# Shaping a nanobody against a winged helix-turn-helix regulator

The target, a winged helix-turn-helix transcriptional regulator from the Terrabacteria group (possibly one domain of it): MGANANAESAAAVVDRGLRALADGNRRAILAAVRDEPRAVGELAGTLALSQQVVSHHLRVLRDAELVEETRDGTRHLFAVRTDGLVAVRDYLDRFWPTHLARLKAAVEGGARNRGGDPAHEHGDGDASAGRGHPRA

The starting nanobody: EVQLVESGGGLVQPGGSLTLSCAASGSTELIIIMAWYRQAPGKKRELVAGINRRGNAEYMDSVKGRFTISRDNAKNSVYLQMNSLRAEDTAVYYCAAVDLLLFDFQVSWWGQGTLVTVSS

Folding the sequences together gives this model.
Amino acid sequence: MGANANAESAAAVVDRGLRALADGNRRAILAAVRDEPRAVGELAGTLALSQQVVSHHLRVLRDAELVEETRDGTRHLFAVRTDGLVAVRDYLDRFWPTHLARLKAAVEGGARNRGGDPAHEHGDGDASAGRGHPRA
Amino acid sequence: EVQLVESGGGLVQPGGSLTLSCAASGSTELIIIMAWYRQAPGKKRELVAGINRRGNAEYMDSVKGRFTISRDNAKNSVYLQMNSLRAEDTAVYYCAAVDLLLFDFQVSWWGQGTLVTVSS
């Protein structure tokens, strides 16, 4: 059995992913880039954070292999990198029961004001369900 | 970006059967739950059935024993077998998916819906 000092073990990948996800701003950044790549300035505006704070969180996410930088001309965009998130998903899948009751309560209890979700941008009364333009 | 496309809706007589299908495309790797909802005229949208990646399913009481949800992770698809249909099952049926990145388990994407009409 060789040493794993420089090799990436499945446990190490899961651990880095869980630590990176333990911060609310980092979860908000990941949600904001879920559907399309975005630049630091866009994320800062959307999340009402400074660009310096967003850049710090993106570096943590990139080091955890949860985002990757891409280029669009001169712009540096950040997108979700699924490798580490799949590892976290697979780890949690083994232990989680079905959360149907929570999902039911969230939809039937009305909308939540959440950044990056067009259905929640209006904030009126009984609000729209999740993402994907639910036009029932 | 995930798109959900439902199919299989239609007109059926009471006691009949239909199978609804929903295919997910795009960045589907982080989908953890798929579900079917329905909305009857004049009513709020309600959860019919949900299924996790391991195949554990739950159902609303009124459809237990009549409906079966199933999932094919390789095809990123979810199905709803509806048997012993009743007039009360008439609704637009929506496919829904929940993404790992949303900790509050809200629905992340909805399909456009497929109409099921149960009438004699």

The largely helical target site combines hydrophobic residues, such as L85, L103 and V107, with charged ones, including R34, D35, R89 and D93. Numbering runs sequentially along each chain, without an antibody scheme. All structures and binding outcomes here are computed, not measured.

## Round 1

Problem: Nanobody Y59 grazes target L100, while L101 in CDR3 nestles against target L30, R34, V80 and L85. What does Y59→H + L101→Y do?

Solution: It ranks lower than the start, which remains the baseline. No reliable pose emerges, but tyrosine may be too bulky for the leucine's mostly hydrophobic niche.

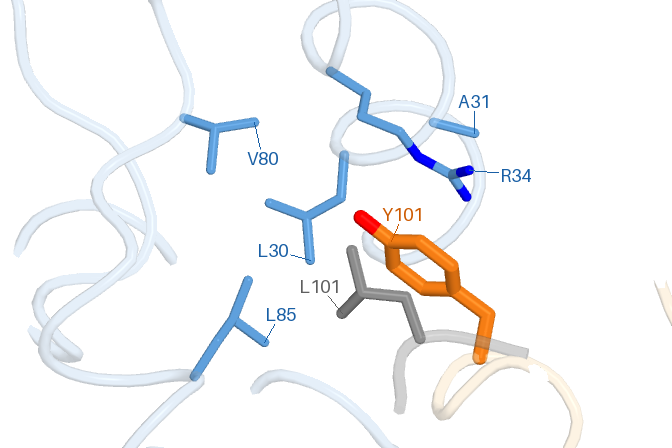
L101→Y beside target L30, R34, V80 and L85, with the old side chain gray, the new one orange and target residues blue. Throughout, dashed lines are the polar contacts of just the one model drawn; the discussion ignores those that don't recur across predictions.

## Round 2

Problem: In CDR2, N52 hydrogen-bonds to target T98, and R53 lies against target R89 while salt-bridging target D93. How does N52→F + R53→N fare?

Solution: The variant is predicted to bind worse. Its placement is uncertain, though disrupting either polar contact could be responsible.

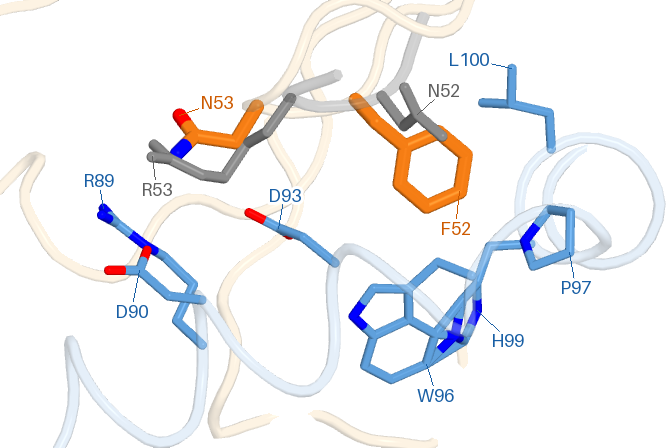
N52→F + R53→N near target R89, D93 and W96.

## Round 3

Problem: Nanobody L101 sits by target L30 and L85, and S108 brushes target G132. What follows from L101→Y + S108→A?

Solution: The pair ranks lower, without a dependable pose. Tyrosine at 101 has now lost with different partners, which casts suspicion on it without isolating it.

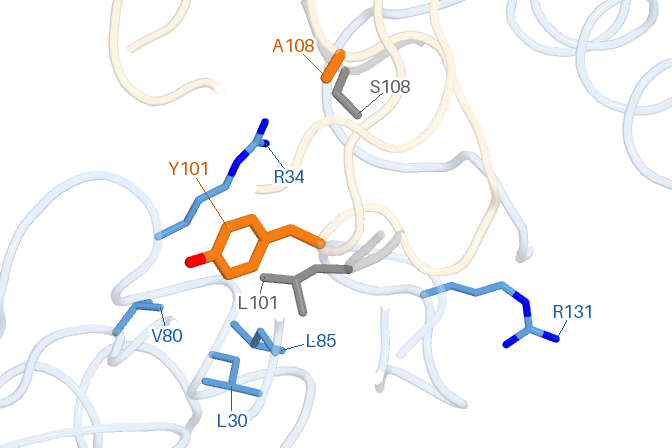
L101→Y + S108→A with target L30, R34, L85 and R131.

## Round 4

Problem: I31 in CDR1 lightly touches target R89, and Q106 in CDR3 rests on target R112. Where does I31→Y + Q106→M rank?

Solution: Lower than the baseline. The new contacts are unresolved; methionine may suit an arginine neighbour less well than polar glutamine does.

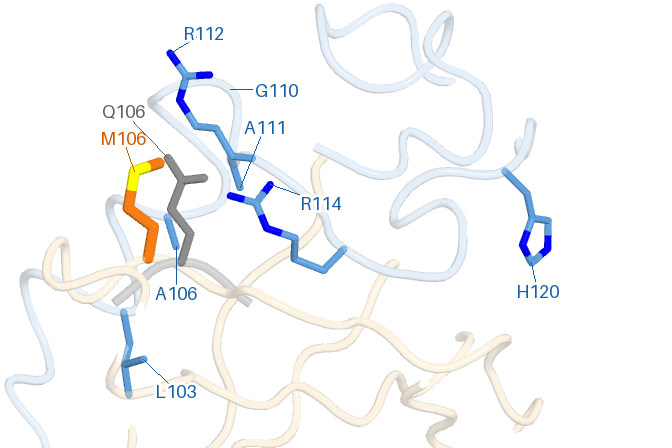
Q106→M among target A106, A111 and R112.

## Round 5

Problem: I33 in CDR1 skims target L103, while R53 pairs with target D93. What comes of I33→R + R53→G?

Solution: Predicted binding is worse, and the pose is unclear. A charge beside a hydrophobic surface may be costly, or glycine may loosen CDR2.

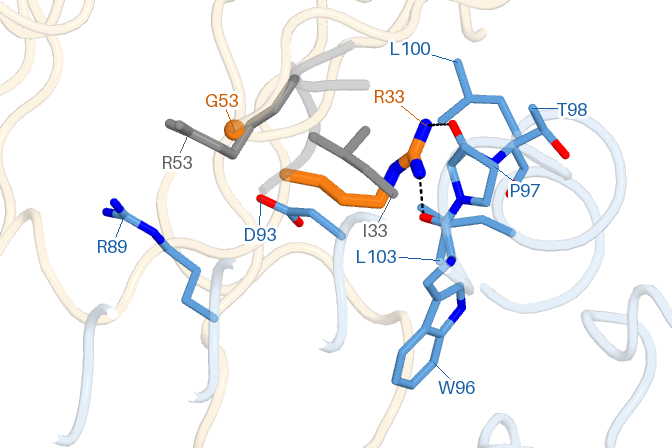
I33→R + R53→G near target R89, D93, W96 and L103.

## Round 6

Problem: Nanobody R53 meets target R89 and D93, and W109 in CDR3 leans on target R34. How does R53→E + W109→D compare?

Solution: It ranks far lower. No trustworthy structure shows why, but glutamate could repel target D93, and aspartate removes a broad aromatic surface.

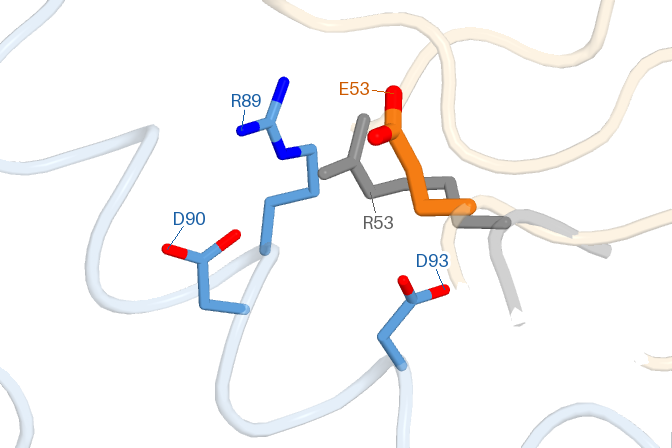
R53→E beside target R89, D90 and D93.

## Round 7

Problem: In CDR1, S27 hydrogen-bonds to target R34, and L30 contacts target L85 and V86. What happens with S27→D + L30→Q?

Solution: This design is predicted to bind worse and cannot be placed reliably. Aspartate might attract target R34, but losing the leucine's hydrophobic contact may outweigh that.

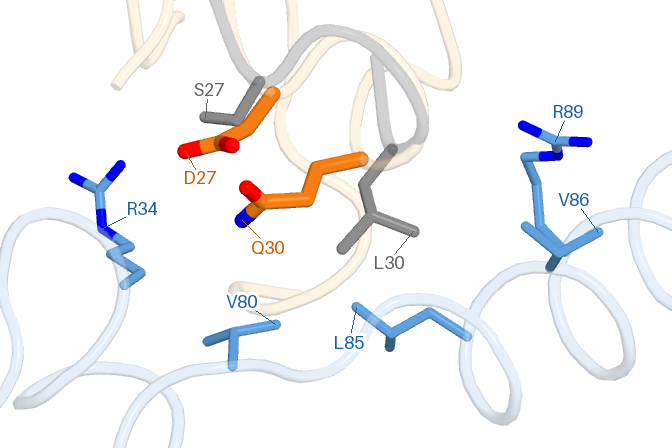
S27→D + L30→Q near target R34, L85 and V86.

## Round 8

Problem: Nanobody L30 covers target L85 and V86, while D99 in CDR3 salt-bridges target R34. What is the effect of L30→W + D99→Y?

Solution: The variant ranks far lower, with its pose in doubt. Tyrosine cannot keep the salt bridge and tryptophan may crowd the helix; either could explain the drop.

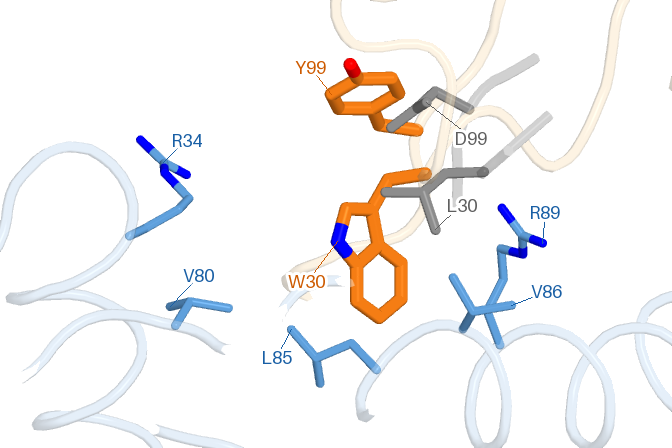
L30→W + D99→Y with target R34, L85, V86 and R89.

## Round 9

Problem: In CDR3, L102 lies against target A31 and R114, and W109 against target R34. How does L102→V + W109→Y fare?

Solution: It ranks higher and becomes the baseline. In a shifted pose, Y109 hydrogen-bonds to target D35, while V102 only grazes target R112. Nanobody L30, R54 and F103 gain contacts with target R34, D93 and L21, respectively, so the benefit may come from reseating the whole interface.

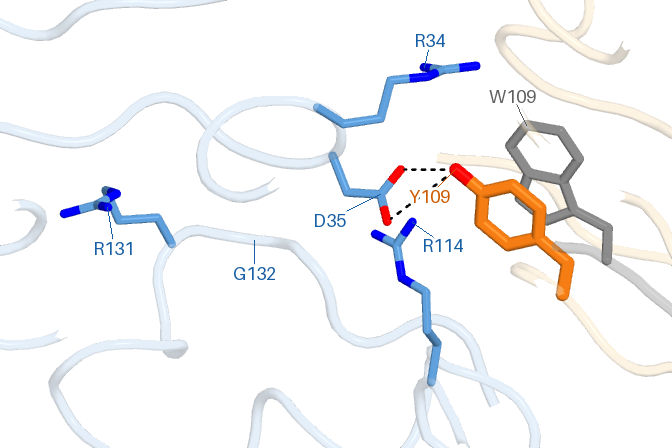
W109→Y beside target R34 and D35.

## Round 10

Problem: G50 in CDR2 and S108 in CDR3 make glancing contact with target L100 and R114, respectively. What does G50→R + S108→I do?

Solution: Predicted binding worsens. The nanobody moves, R50 meets target W96, and I108 finds no lasting partner. Fitting arginine into a glycine's space may force a poorer arrangement.

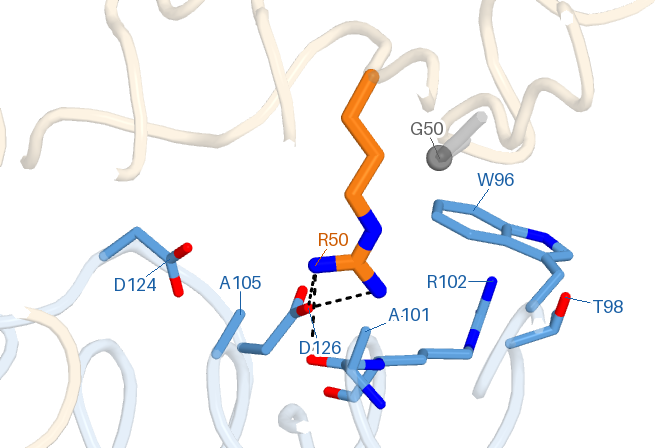
G50→R near target W96, T98 and A101.

## Round 11

Problem: Nanobody L101 touches target L30, R34 and L85, and V107 just reaches target R112. Where does L101→Q + V107→Y rank?

Solution: It ranks lower. The pose changes, with Y107 resting on target R112 but Q101 holding no stable contact. Hydrogen bonds gained elsewhere, to target D35 and E108, apparently do not compensate. Alongside the tyrosine results, this suggests that position 101 suits a moderately sized, nonpolar side chain.

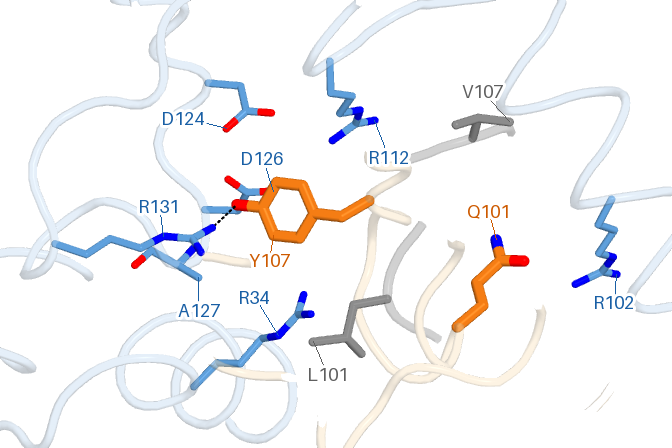
L101→Q + V107→Y with target R34 and R112, the old binder laid onto the new pose.

## Round 12

Problem: Nanobody R53 and R54 both contact target D93, the former through a salt bridge. What follows from R53→I + R54→I?

Solution: The pair is predicted to bind far worse. No convincing pose results, but adjacent isoleucines probably match this charged stretch of helix poorly.

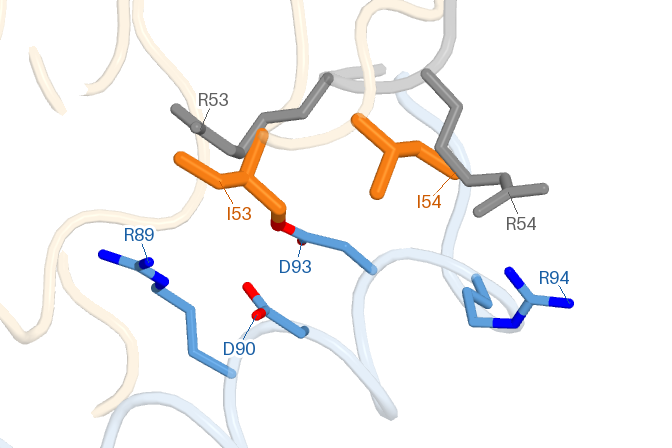
R53→I + R54→I beside target R89, D90, D93 and R94.

## Round 13

Problem: In CDR3, V102 brushes target R112, and F103 sits against target L21 and R27. How does V102→P + F103→M compare?

Solution: It ranks higher, and both replacements join the baseline. P102 contacts target R27 and A31, with a backbone hydrogen bond to that arginine, while M103 keeps phenylalanine's partners. Nanobody N52 also reaches target W96, and L101 reaches target A31. Proline may steady the loop, with flexible methionine adapting beside it.

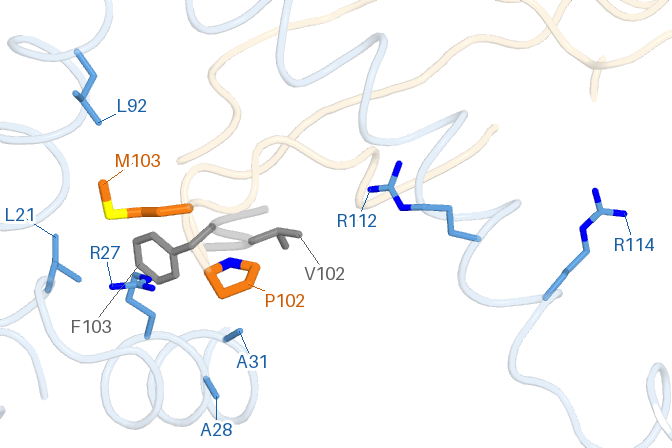
V102→P + F103→M among target L21, R27 and A31.

## Round 14

Problem: Neither I31 in CDR1 nor N56 in CDR2 now touches the target consistently. What happens with I31→Q + N56→L?

Solution: The design ranks far lower. Q31 scarcely reaches target R89 and L56 remains unengaged, so local contacts do not explain it. The effect may be indirect: the pose shifts, costing contacts with target R34 and the salt bridge to target D93.

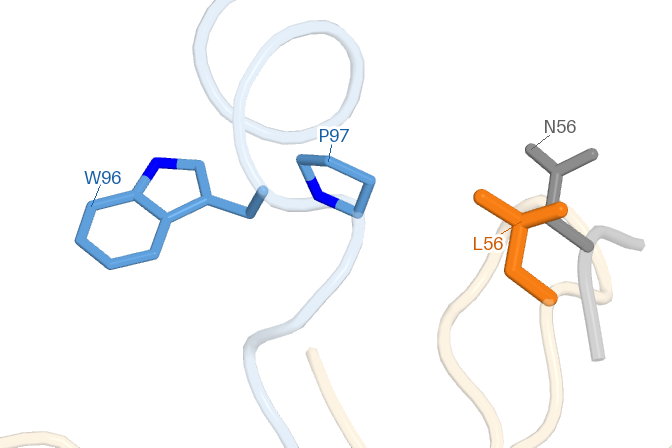
N56→L near target W96 and P97.

## Round 15

Problem: In CDR2, R53 adjoins target R89 and salt-bridges target D93, while E58 rests on target L100. What comes of R53→W + E58→V?

Solution: Binding is predicted to be far worse. W53 lies on target R89 without the salt bridge, and V58 touches target W96 and L100. The nanobody shifts, and CDR1 gives up contacts with target R34. Added hydrophobic surface seems a poor trade for these charged side chains.

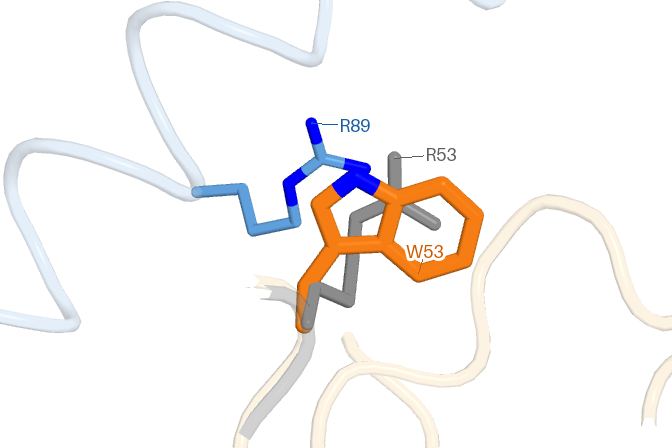
R53→W beside target R89, the old binder laid onto the new pose.

## Round 16

Problem: Nanobody R54 leans on target D93, and Y109 hydrogen-bonds to target D35. What does R54→S + Y109→W do?

Solution: It ranks higher and becomes the baseline. S54 hydrogen-bonds to target D93 through backbone and side chain, W109 returns to target R34, and nanobody E1 and S27 gain hydrogen bonds to target D35. Nanobody R53 loses its salt bridge, suggesting that hydrogen bonds can also satisfy target D93. Neither replacement can be credited alone.

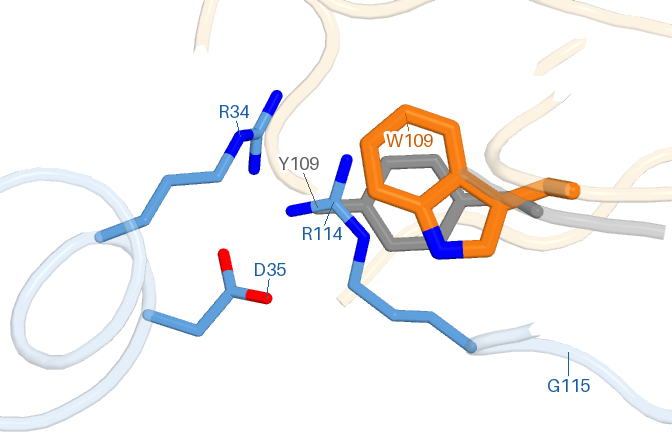
Y109→W near target R34 and D35.

## What the target wants

The best design overall: EVQLVESGGGLVQPGGSLTLSCAASGSTELIIIMAWYRQAPGKKRELVAGINRSGNAEYMDSVKGRFTISRDNAKNSVYLQMNSLRAEDTAVYYCAAVDLLPMDFQVSWWGQGTLVTVSS

It carries R54→S + L102→P + F103→M and ranks far higher than the start, with moderate confidence in its modelled interface.

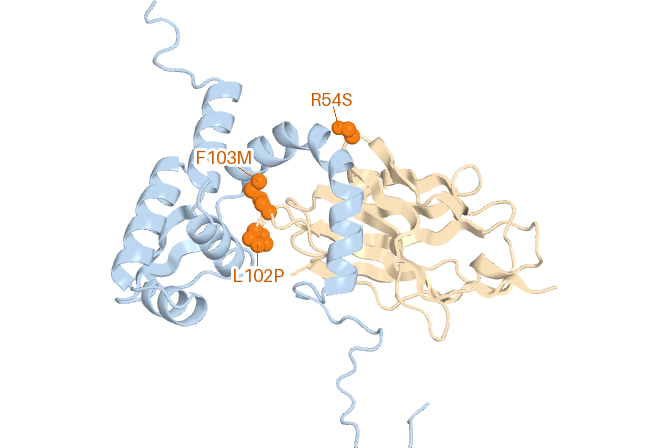
The whole final complex, with the target pale blue, the binder pale orange and side chains differing from the start as orange spheres.

Because replacements come in pairs, preferences at single positions are inferences. In CDR3, the predictions favor acidic D99 against target R34, leucine at 101 against target L30 and L85, and proline and methionine at 102 and 103 around target R27. Position 109 appears to suit an aromatic ring, either tryptophan or tyrosine.

In CDR2, they favor polar N52, R53 and S54 around target D93. In CDR1, S27 supplies hydrogen bonds to target R34 and D35, while nonpolar L30, I32 and I33 cover target L85, W96 and L103. Framework aromatics Y37 and W110 meet target V107.

The predictions disfavor variants with bulky or polar replacements at nanobody positions 30 and 101, arginine at 33 or 50, hydrophobic replacements for CDR2's polar residues, or the loss of R53 or D99.